Side chains at the interface of a minibinder and an archaeal HEPN protein

The starting design was a helical minibinder of 94 residues, with its second, third and fourth helices set against a HEPN domain-containing protein from Archaea. Every structure and effect described here was computed by a model that predicts and rates interfaces, and none was measured.

Target sequence: MNLPKEFNYFINAGIIRKIKPDFQKSEFLVEESDRAFRGLNKRLDLMGIDKDNANSIIKDCYDLMMELIKAKLFLDGYSSSGNFSHEAEVSYLKELNFSENEISFMNELRRNRNSINYYGKLFDEEYADKVVNFAKKVYPSLKKIIGGKK

Starting binder sequence: SEEIVRELAAALVRVLRRDEQLREFLFGLVAMMEAGDPALEQEIQGNIEDLMDALMSKLSRRQRRRYFQEAEEIANNPRQGKAMMRRLERMVRQ

Predicted complex (target, then binder):
């Protein structure tokens, strides 16, 4: 099972810090993610997935989900920064009651997205389609969690 | 090639010397490796991959393109990954 370290590990390491809840940053990130998700869905409807856009689609799906996780962190009074901050953010999904399978997929996606940027890895349409389907499932769940913030 | 691996190691050491958090992570990772606990092998491999990603993220795009094949082999091959972590620790301590 490819799971991130526990959220408390990152708090103890200083990667996640407790802050006064920042509703403005949370709202901004939600709005940015909403625009990105709408844009992504339009591109998928018009063009589909092919060998030329697979990597871009994977990164866009990852980024918009991470924006929502970060938005929830700000809402809950946490800030993440520096090295390993993305793993710390993914680890928060457990605190939001996502399944181990969902968290494992997101953690592997984090590493695969890094592989695109840092090792020049090229992914295929089949994986990109799996990532799109994952994002379509997870995005509404994150939005509901954020909207139920109280 | 060994020449490219040597260049990569030198580049990563320069990153480590500028970043205390990554140095401390490296030292803890090597200590974990030396403990020899088979229950930790999956965590060790994940830490190697995450540290390599963090180090590579500090290199220029041109450097990353030059090293990406060797760096990917190091990140994905546990034996090579562990060897590189030990090498980086030795070099940083010099």
């Amino acid at each position: 099972m490819n799971l991130p370290k526990e959220f408390n590990y990152f708090i103890n390491a200083g990667i996640i810090r407790k802050i006064k809840p920042d509703f403005q940053k949370s709202e901004f990130l939600v709005e940015e993610s909403d625009r990105a998700f709408r844009g992504l869905n339009k591109r998928l409807d018009l063009m589909g997935i092919d060998k030329d856009n697979a990597n871009s689609i994977i990164k866009d799906c990852y980024d918009l989900m991470m924006e929502l996780i970060k938005a929830k962190l700000f809402l809950d009074g946490y800030s993440s920064s520096g090295n390993f901050s993305h793993e710390a953010e993914v680890s928060y999904l457990k605190e939001l009651n996502f399944s181990e399978n969902e968290i494992s997929f997101m953690n592997e996606l984090r590493r695969n997205r890094n592989s695109i940027n840092y090792y020049g890895k090229l992914f295929d349409e089949e994986y990109a389609d799996k990532v799109v389907n994952f994002a379509k499932k997870v995005y509404p769940s994150l939005k509901k969690i954020i909207g139920g913030k109280k | 090639s060994e020449e490219i691996v040597r260049e990569l190691a030198a580049a990563l050491v320069r990153v480590l010397r500028r970043d205390e958090q990554l140095r401390e992570f490296l030292f803890g990772l090597v200590a974990m490796m030396e403990a020899g606990d088979p229950a930790l092998e999956q965590e060790i491999q994940g830490n190697i991959e995450d540290l390599m990603d963090a180090l590579m993220s500090k290199l220029s795009r041109r450097q990353r393109r030059r090293y990406f094949q060797e760096a990917e082999e190091i990140a994905n091959n546990p034996r090579q990954g562990k060897a590189m972590m030990r090498r980086l620790e030795r070099m940083v301590r010099q």

The binder's helix 2 met the target's loop residues N83 and F84. Helix 3 paired its acidic E49 with target R111, and D50 with target R110 and R111. Helix 4 rested on target Y118 and Y119. Each step made substitutions in the best binder so far, called the reference, and was judged against it.

The first step was Q21Y, in helix 2, where the glutamine hydrogen-bonded to the side chain and backbone of target N83. Predicted affinity fell sharply, and the starting design remained the reference. The tyrosine lay against target A13, I15 and F84, and binder E49 lost its salt bridge. The new nonpolar contacts probably could not repay the lost polar ones.

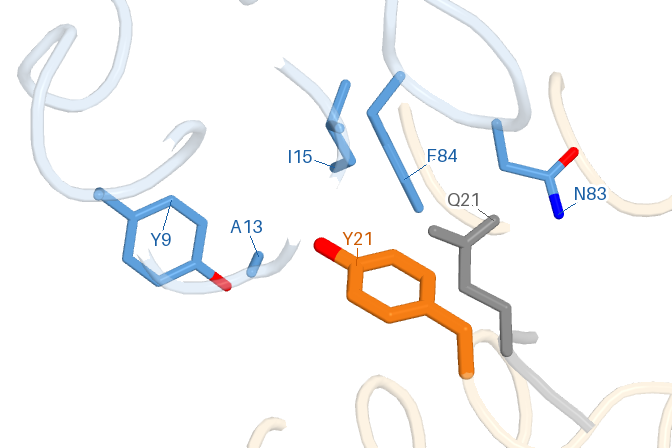
Q21Y is shown near target A13, I15, N83 and F84, with the old side chain gray, the new one orange and target residues blue. Each close-up shows one of several predicted models, with close polar atoms joined by dashes; the text follows the consensus of the predictions, so the two can differ.

Next, A71G and E72F changed neighbouring helix 4 residues that both leaned on target Y119. The pair was predicted to be helpful and entered the reference. G71 only grazed that tyrosine, F72 met both it and target K121, and binder A75 also settled against it. Either the extra room or the new aromatic ring could have been responsible.

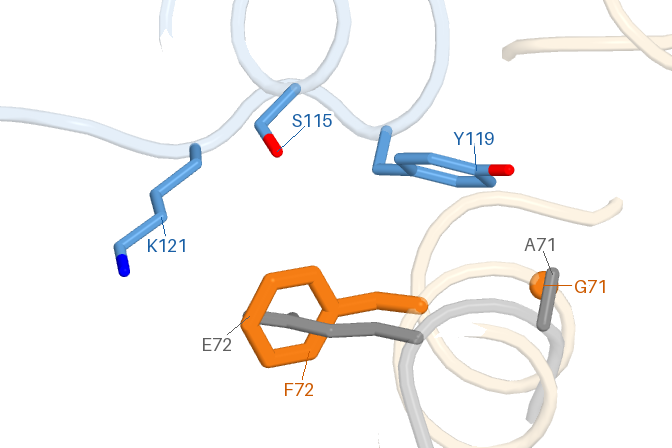
A71G and E72F are shown with target S115, Y119 and K121.

F72E then put glutamate back in place of the ring that touched target Y119 and K121. Predicted affinity hardly moved, and the reference kept F72. The glutamate contacted only Y119. Because this variant differed from the start by A71G alone, the glycine appeared to account for most of the earlier gain.

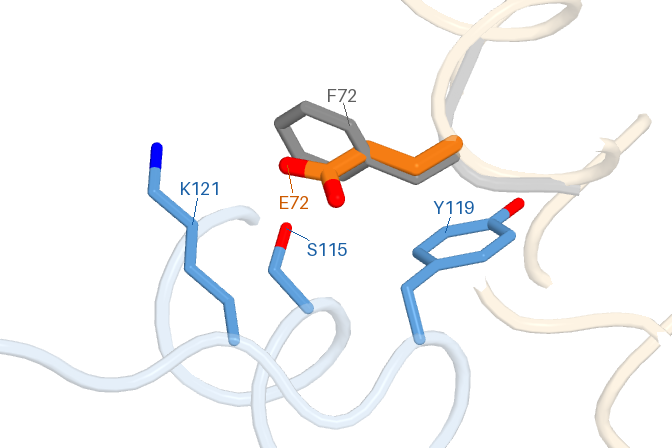
F72E is shown with target S115, Y119 and K121.

E89Y altered a helix 5 residue that had no consistent contact with the target. It was predicted to be harmless but brought no gain and was left out. The tyrosine found no partner either, as expected away from the interface.

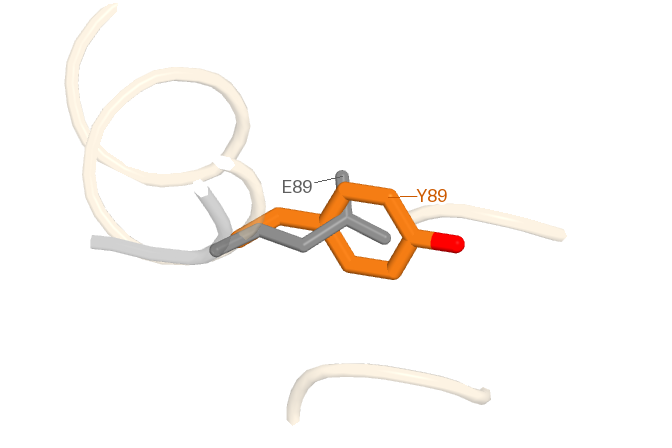
E89Y is shown, with no target residue near enough to draw.

G71T placed a branched side chain where the helix 4 glycine had skimmed target Y119. By the model, this variant was less likely to bind, so glycine stayed. Threonine pressed on Y119, while binder N47 lost its hydrogen bond to target K5, and binder E49 its salt bridge. Added bulk may have nudged the binder away from these helix 3 pairings.

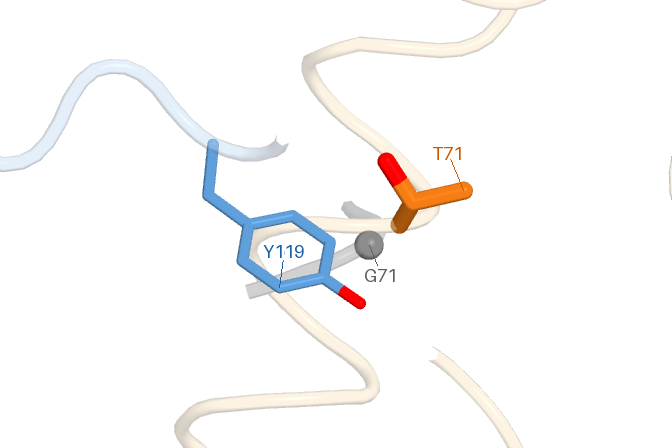
G71T is shown beside target Y119.

F68G removed a helix 4 ring that lay across target Y118, Y119 and G120. Predicted affinity rose, and this became the reference. Glycine scarcely reached Y119, and binder M56 and A75 lost packing against target Y118 and Y119, respectively. The contacts alone did not explain the gain, though the ring may have crowded the target's tyrosines.

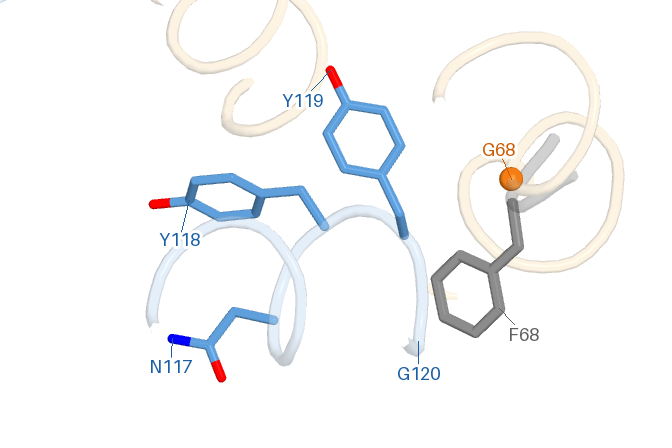
F68G is shown with target N117, Y118, Y119 and G120.

Q21I and R64I together replaced the glutamine bonded to target N83 and the helix 4 arginine resting on target Y118. The model found this design far less likely to bind, and it was dropped. Neither isoleucine held a steady contact, and the binder shifted on the target. Losing anchors on two helices plausibly unseated it, although the two effects could not be separated.

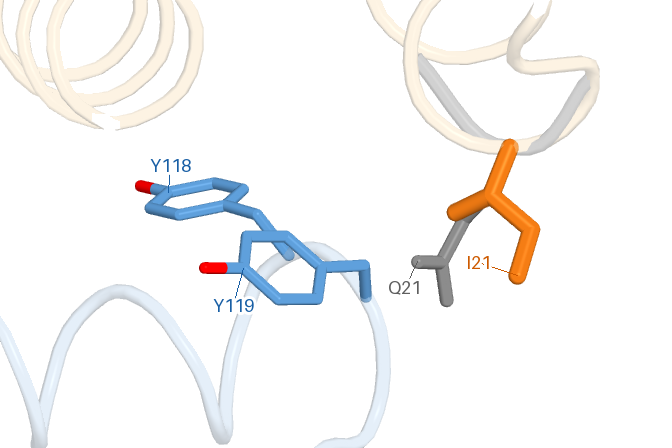
Q21I is shown with target Y118 and Y119, the old binder laid onto the new pose.

In helix 3, L51K changed a leucine that only brushed target F84. It was predicted to be very harmful and was not kept. Lysine made the same marginal contact, and binder D53 even gained a backbone hydrogen bond to target Y119, so the interface offered no explanation. The leucine may have belonged to the binder's own core, where burying a charge is costly.

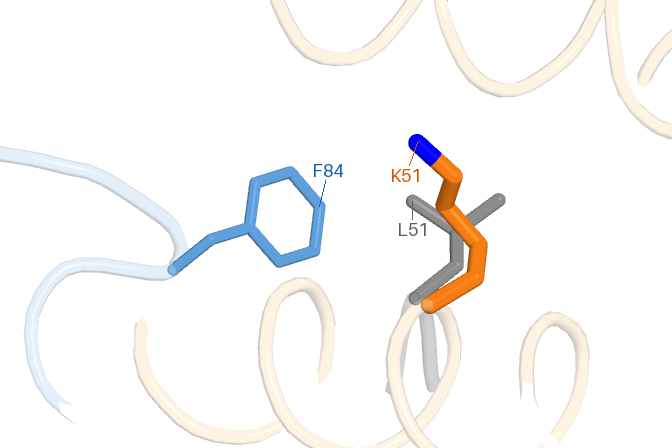
L51K is shown beside target F84.

G68S added a small polar side chain where glycine made glancing contact with target Y119. Predicted affinity was about the same, and the reference retained glycine. Serine nestled against the tyrosine, suggesting that this position accommodated a small residue more comfortably than the original phenylalanine.

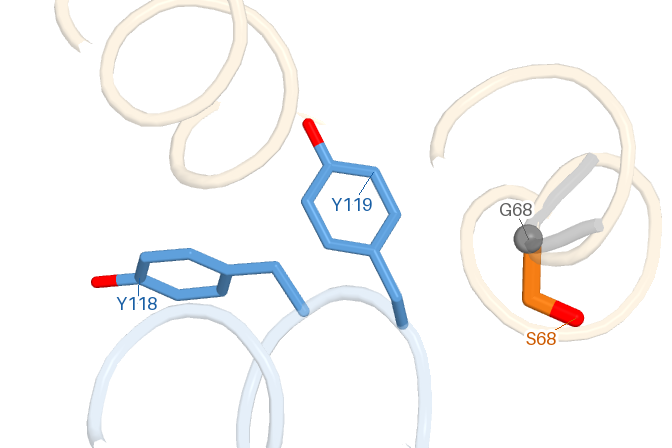
G68S is shown with target Y118 and Y119.

F72H exchanged the ring lying on target Y119 and K121 for a smaller, more polar one. The substitution was predicted to be harmless, and F72 stayed. Histidine kept both contacts. With phenylalanine, histidine and glutamate faring alike, position 72 seemed to demand little of its side chain.

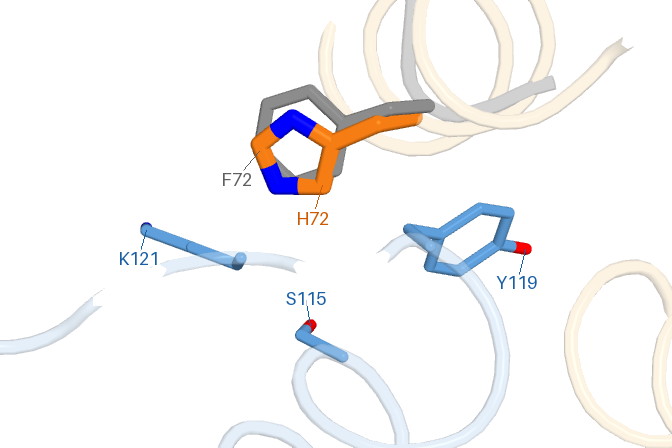
F72H is shown with target S115, Y119 and K121.

Another step combined L22M and D50R. The helix 2 leucine touched target N83 and F84, while the helix 3 aspartate bridged to target R110 and R111 despite sitting near the acidic target E87. Predicted affinity fell, and neither was adopted. M22 lost contact with F84. R50 paired with E87 but approached the positive target K5, and binder G46 and N47 lost their hydrogen bonds to the target. Reversing the charge likely cost more than it returned, though the methionine may have contributed.

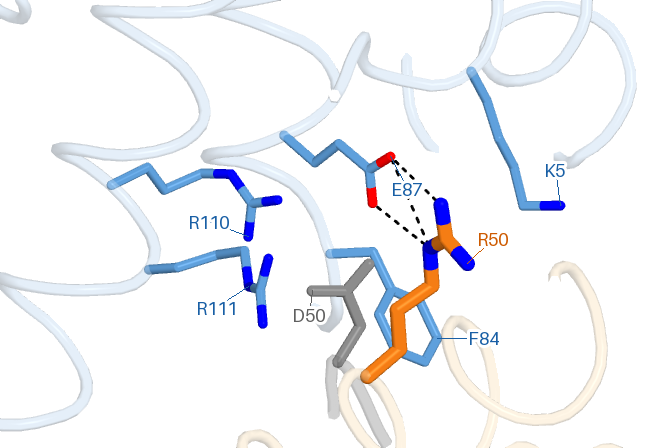
D50R is shown with target K5, F84, E87, R110 and R111.

L51E put an acid in place of the helix 3 leucine at the edge of target F84. By the model, the variant was much less likely to bind, and leucine remained. The faint contact was unchanged. Since both charges fared badly here, a need for a hydrophobic residue within the binder's fold seemed likelier than repulsion from the target.

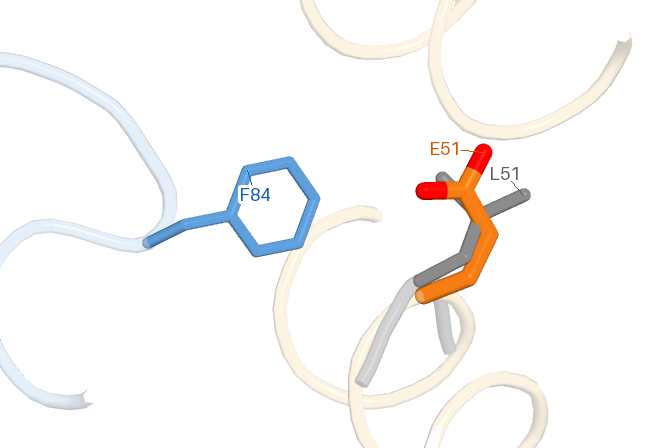
L51E is shown beside target F84.

Q21Y and F25I were paired in helix 2, where glutamine bonded to target N83 and phenylalanine sat against target F84. Predicted affinity fell steeply, leaving the reference unchanged. Both new residues touched F84, but the hydrogen bond from position 21 was gone. Q21Y alone had already caused a large predicted loss, so the part played by F25I remained unclear.

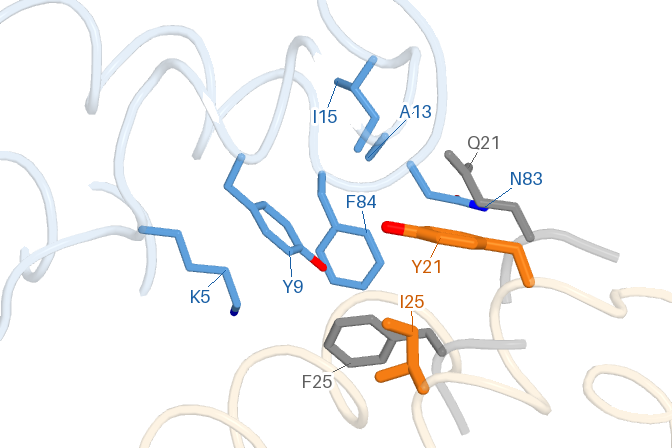
Q21Y and F25I are shown with target residues including A13, I15, N83 and F84.

N47R and D50S changed the helix 3 asparagine that hydrogen-bonded to target K5 and the aspartate that paired with target R110 and R111. The combination was predicted to be harmful and was set aside. R47 brought positive charge close to K5, while S50 touched target F84 without forming salt bridges, and binder G46 lost its bond to R111. A more positive helix probably suited this basic patch poorly, though neither substitution was tested alone.

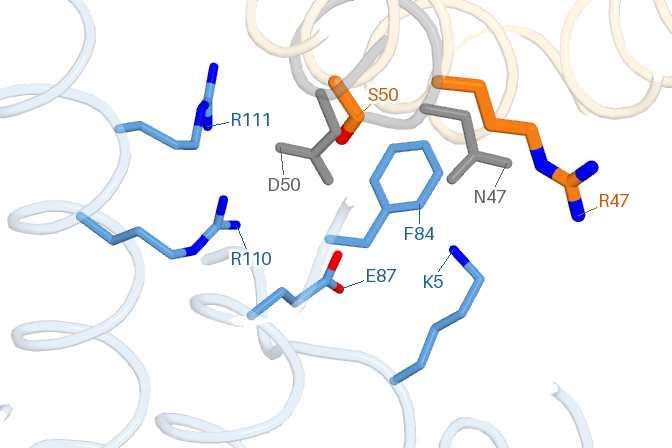
N47R and D50S are shown with target K5, F84, E87, R110 and R111.

A75R lengthened a helix 4 residue that just reached target Y119. The design was more likely to bind, by the model, and became the reference. Arginine lay along Y119 and hydrogen-bonded to the backbone of target R111, while binder M52 and D53 gained backbone hydrogen bonds to Y119. Its long stem and polar tip apparently helped seat that tyrosine against helix 3.

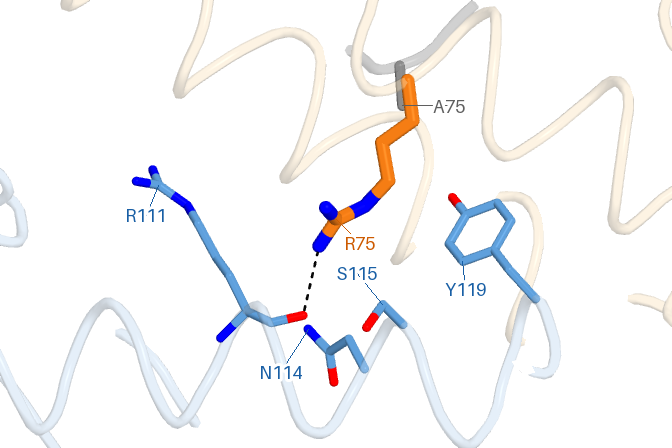
A75R is shown with target R111, N114, S115 and Y119.

R64P replaced the helix 4 arginine lying against target Y118. Predicted affinity fell, and arginine was retained. Proline still touched Y118, so the cause may have lain in the backbone, since proline lacks the amide hydrogen that helps hold a helix together.

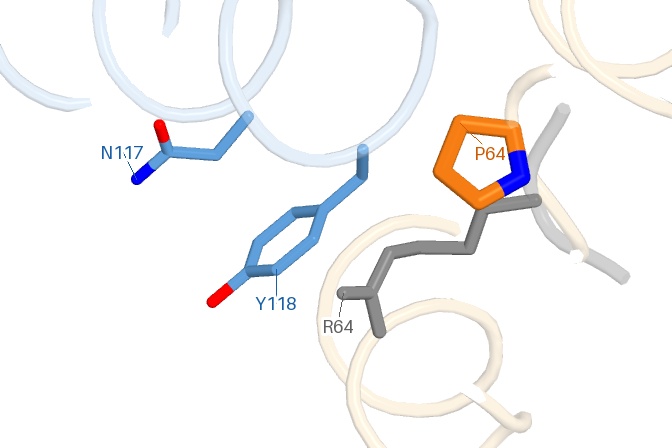
R64P is shown with target N117 and Y118.

The best design of the series carried F68G, A71G, E72F and A75R. Its predicted affinity was far above that of the start, and the model was confident in its interface.

Final binder sequence: SEEIVRELAAALVRVLRRDEQLREFLFGLVAMMEAGDPALEQEIQGNIEDLMDALMSKLSRRQRRRYGQEGFEIRNNPRQGKAMMRRLERMVRQ

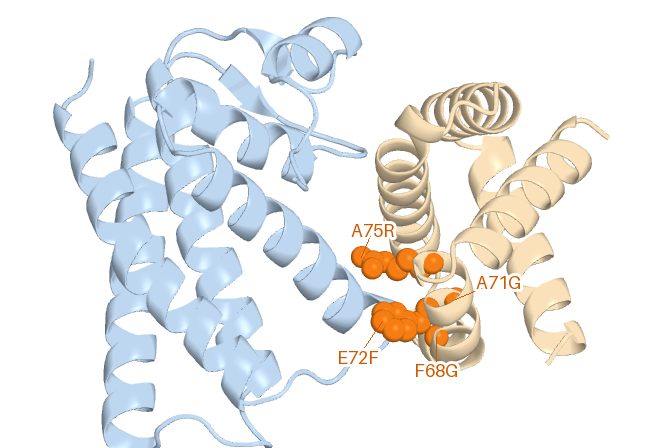
The whole final complex is shown with the target pale blue, the binder pale orange and side chains that differ from the start as orange spheres.

Overall, the predictions favored a binder that made room for target Y119, with glycine at binder position 71, glycine or serine at 68, and arginine at 75 reaching to the target's backbone. They favored glutamine at 21 for hydrogen bonding to target N83, with the nonpolar L22 and F25 retained beside target F84. On evidence from paired substitutions only, they also favored keeping binder N47 and an acidic D50 opposite target K5, R110 and R111. Binder D53 bonded to target N114 and Y119 but was never varied, while positions 72 and 89 tolerated what was tried. The predictions argued against bulk at 68 or 71, tyrosine or probably isoleucine at 21, a charge in place of L51, and proline at 64.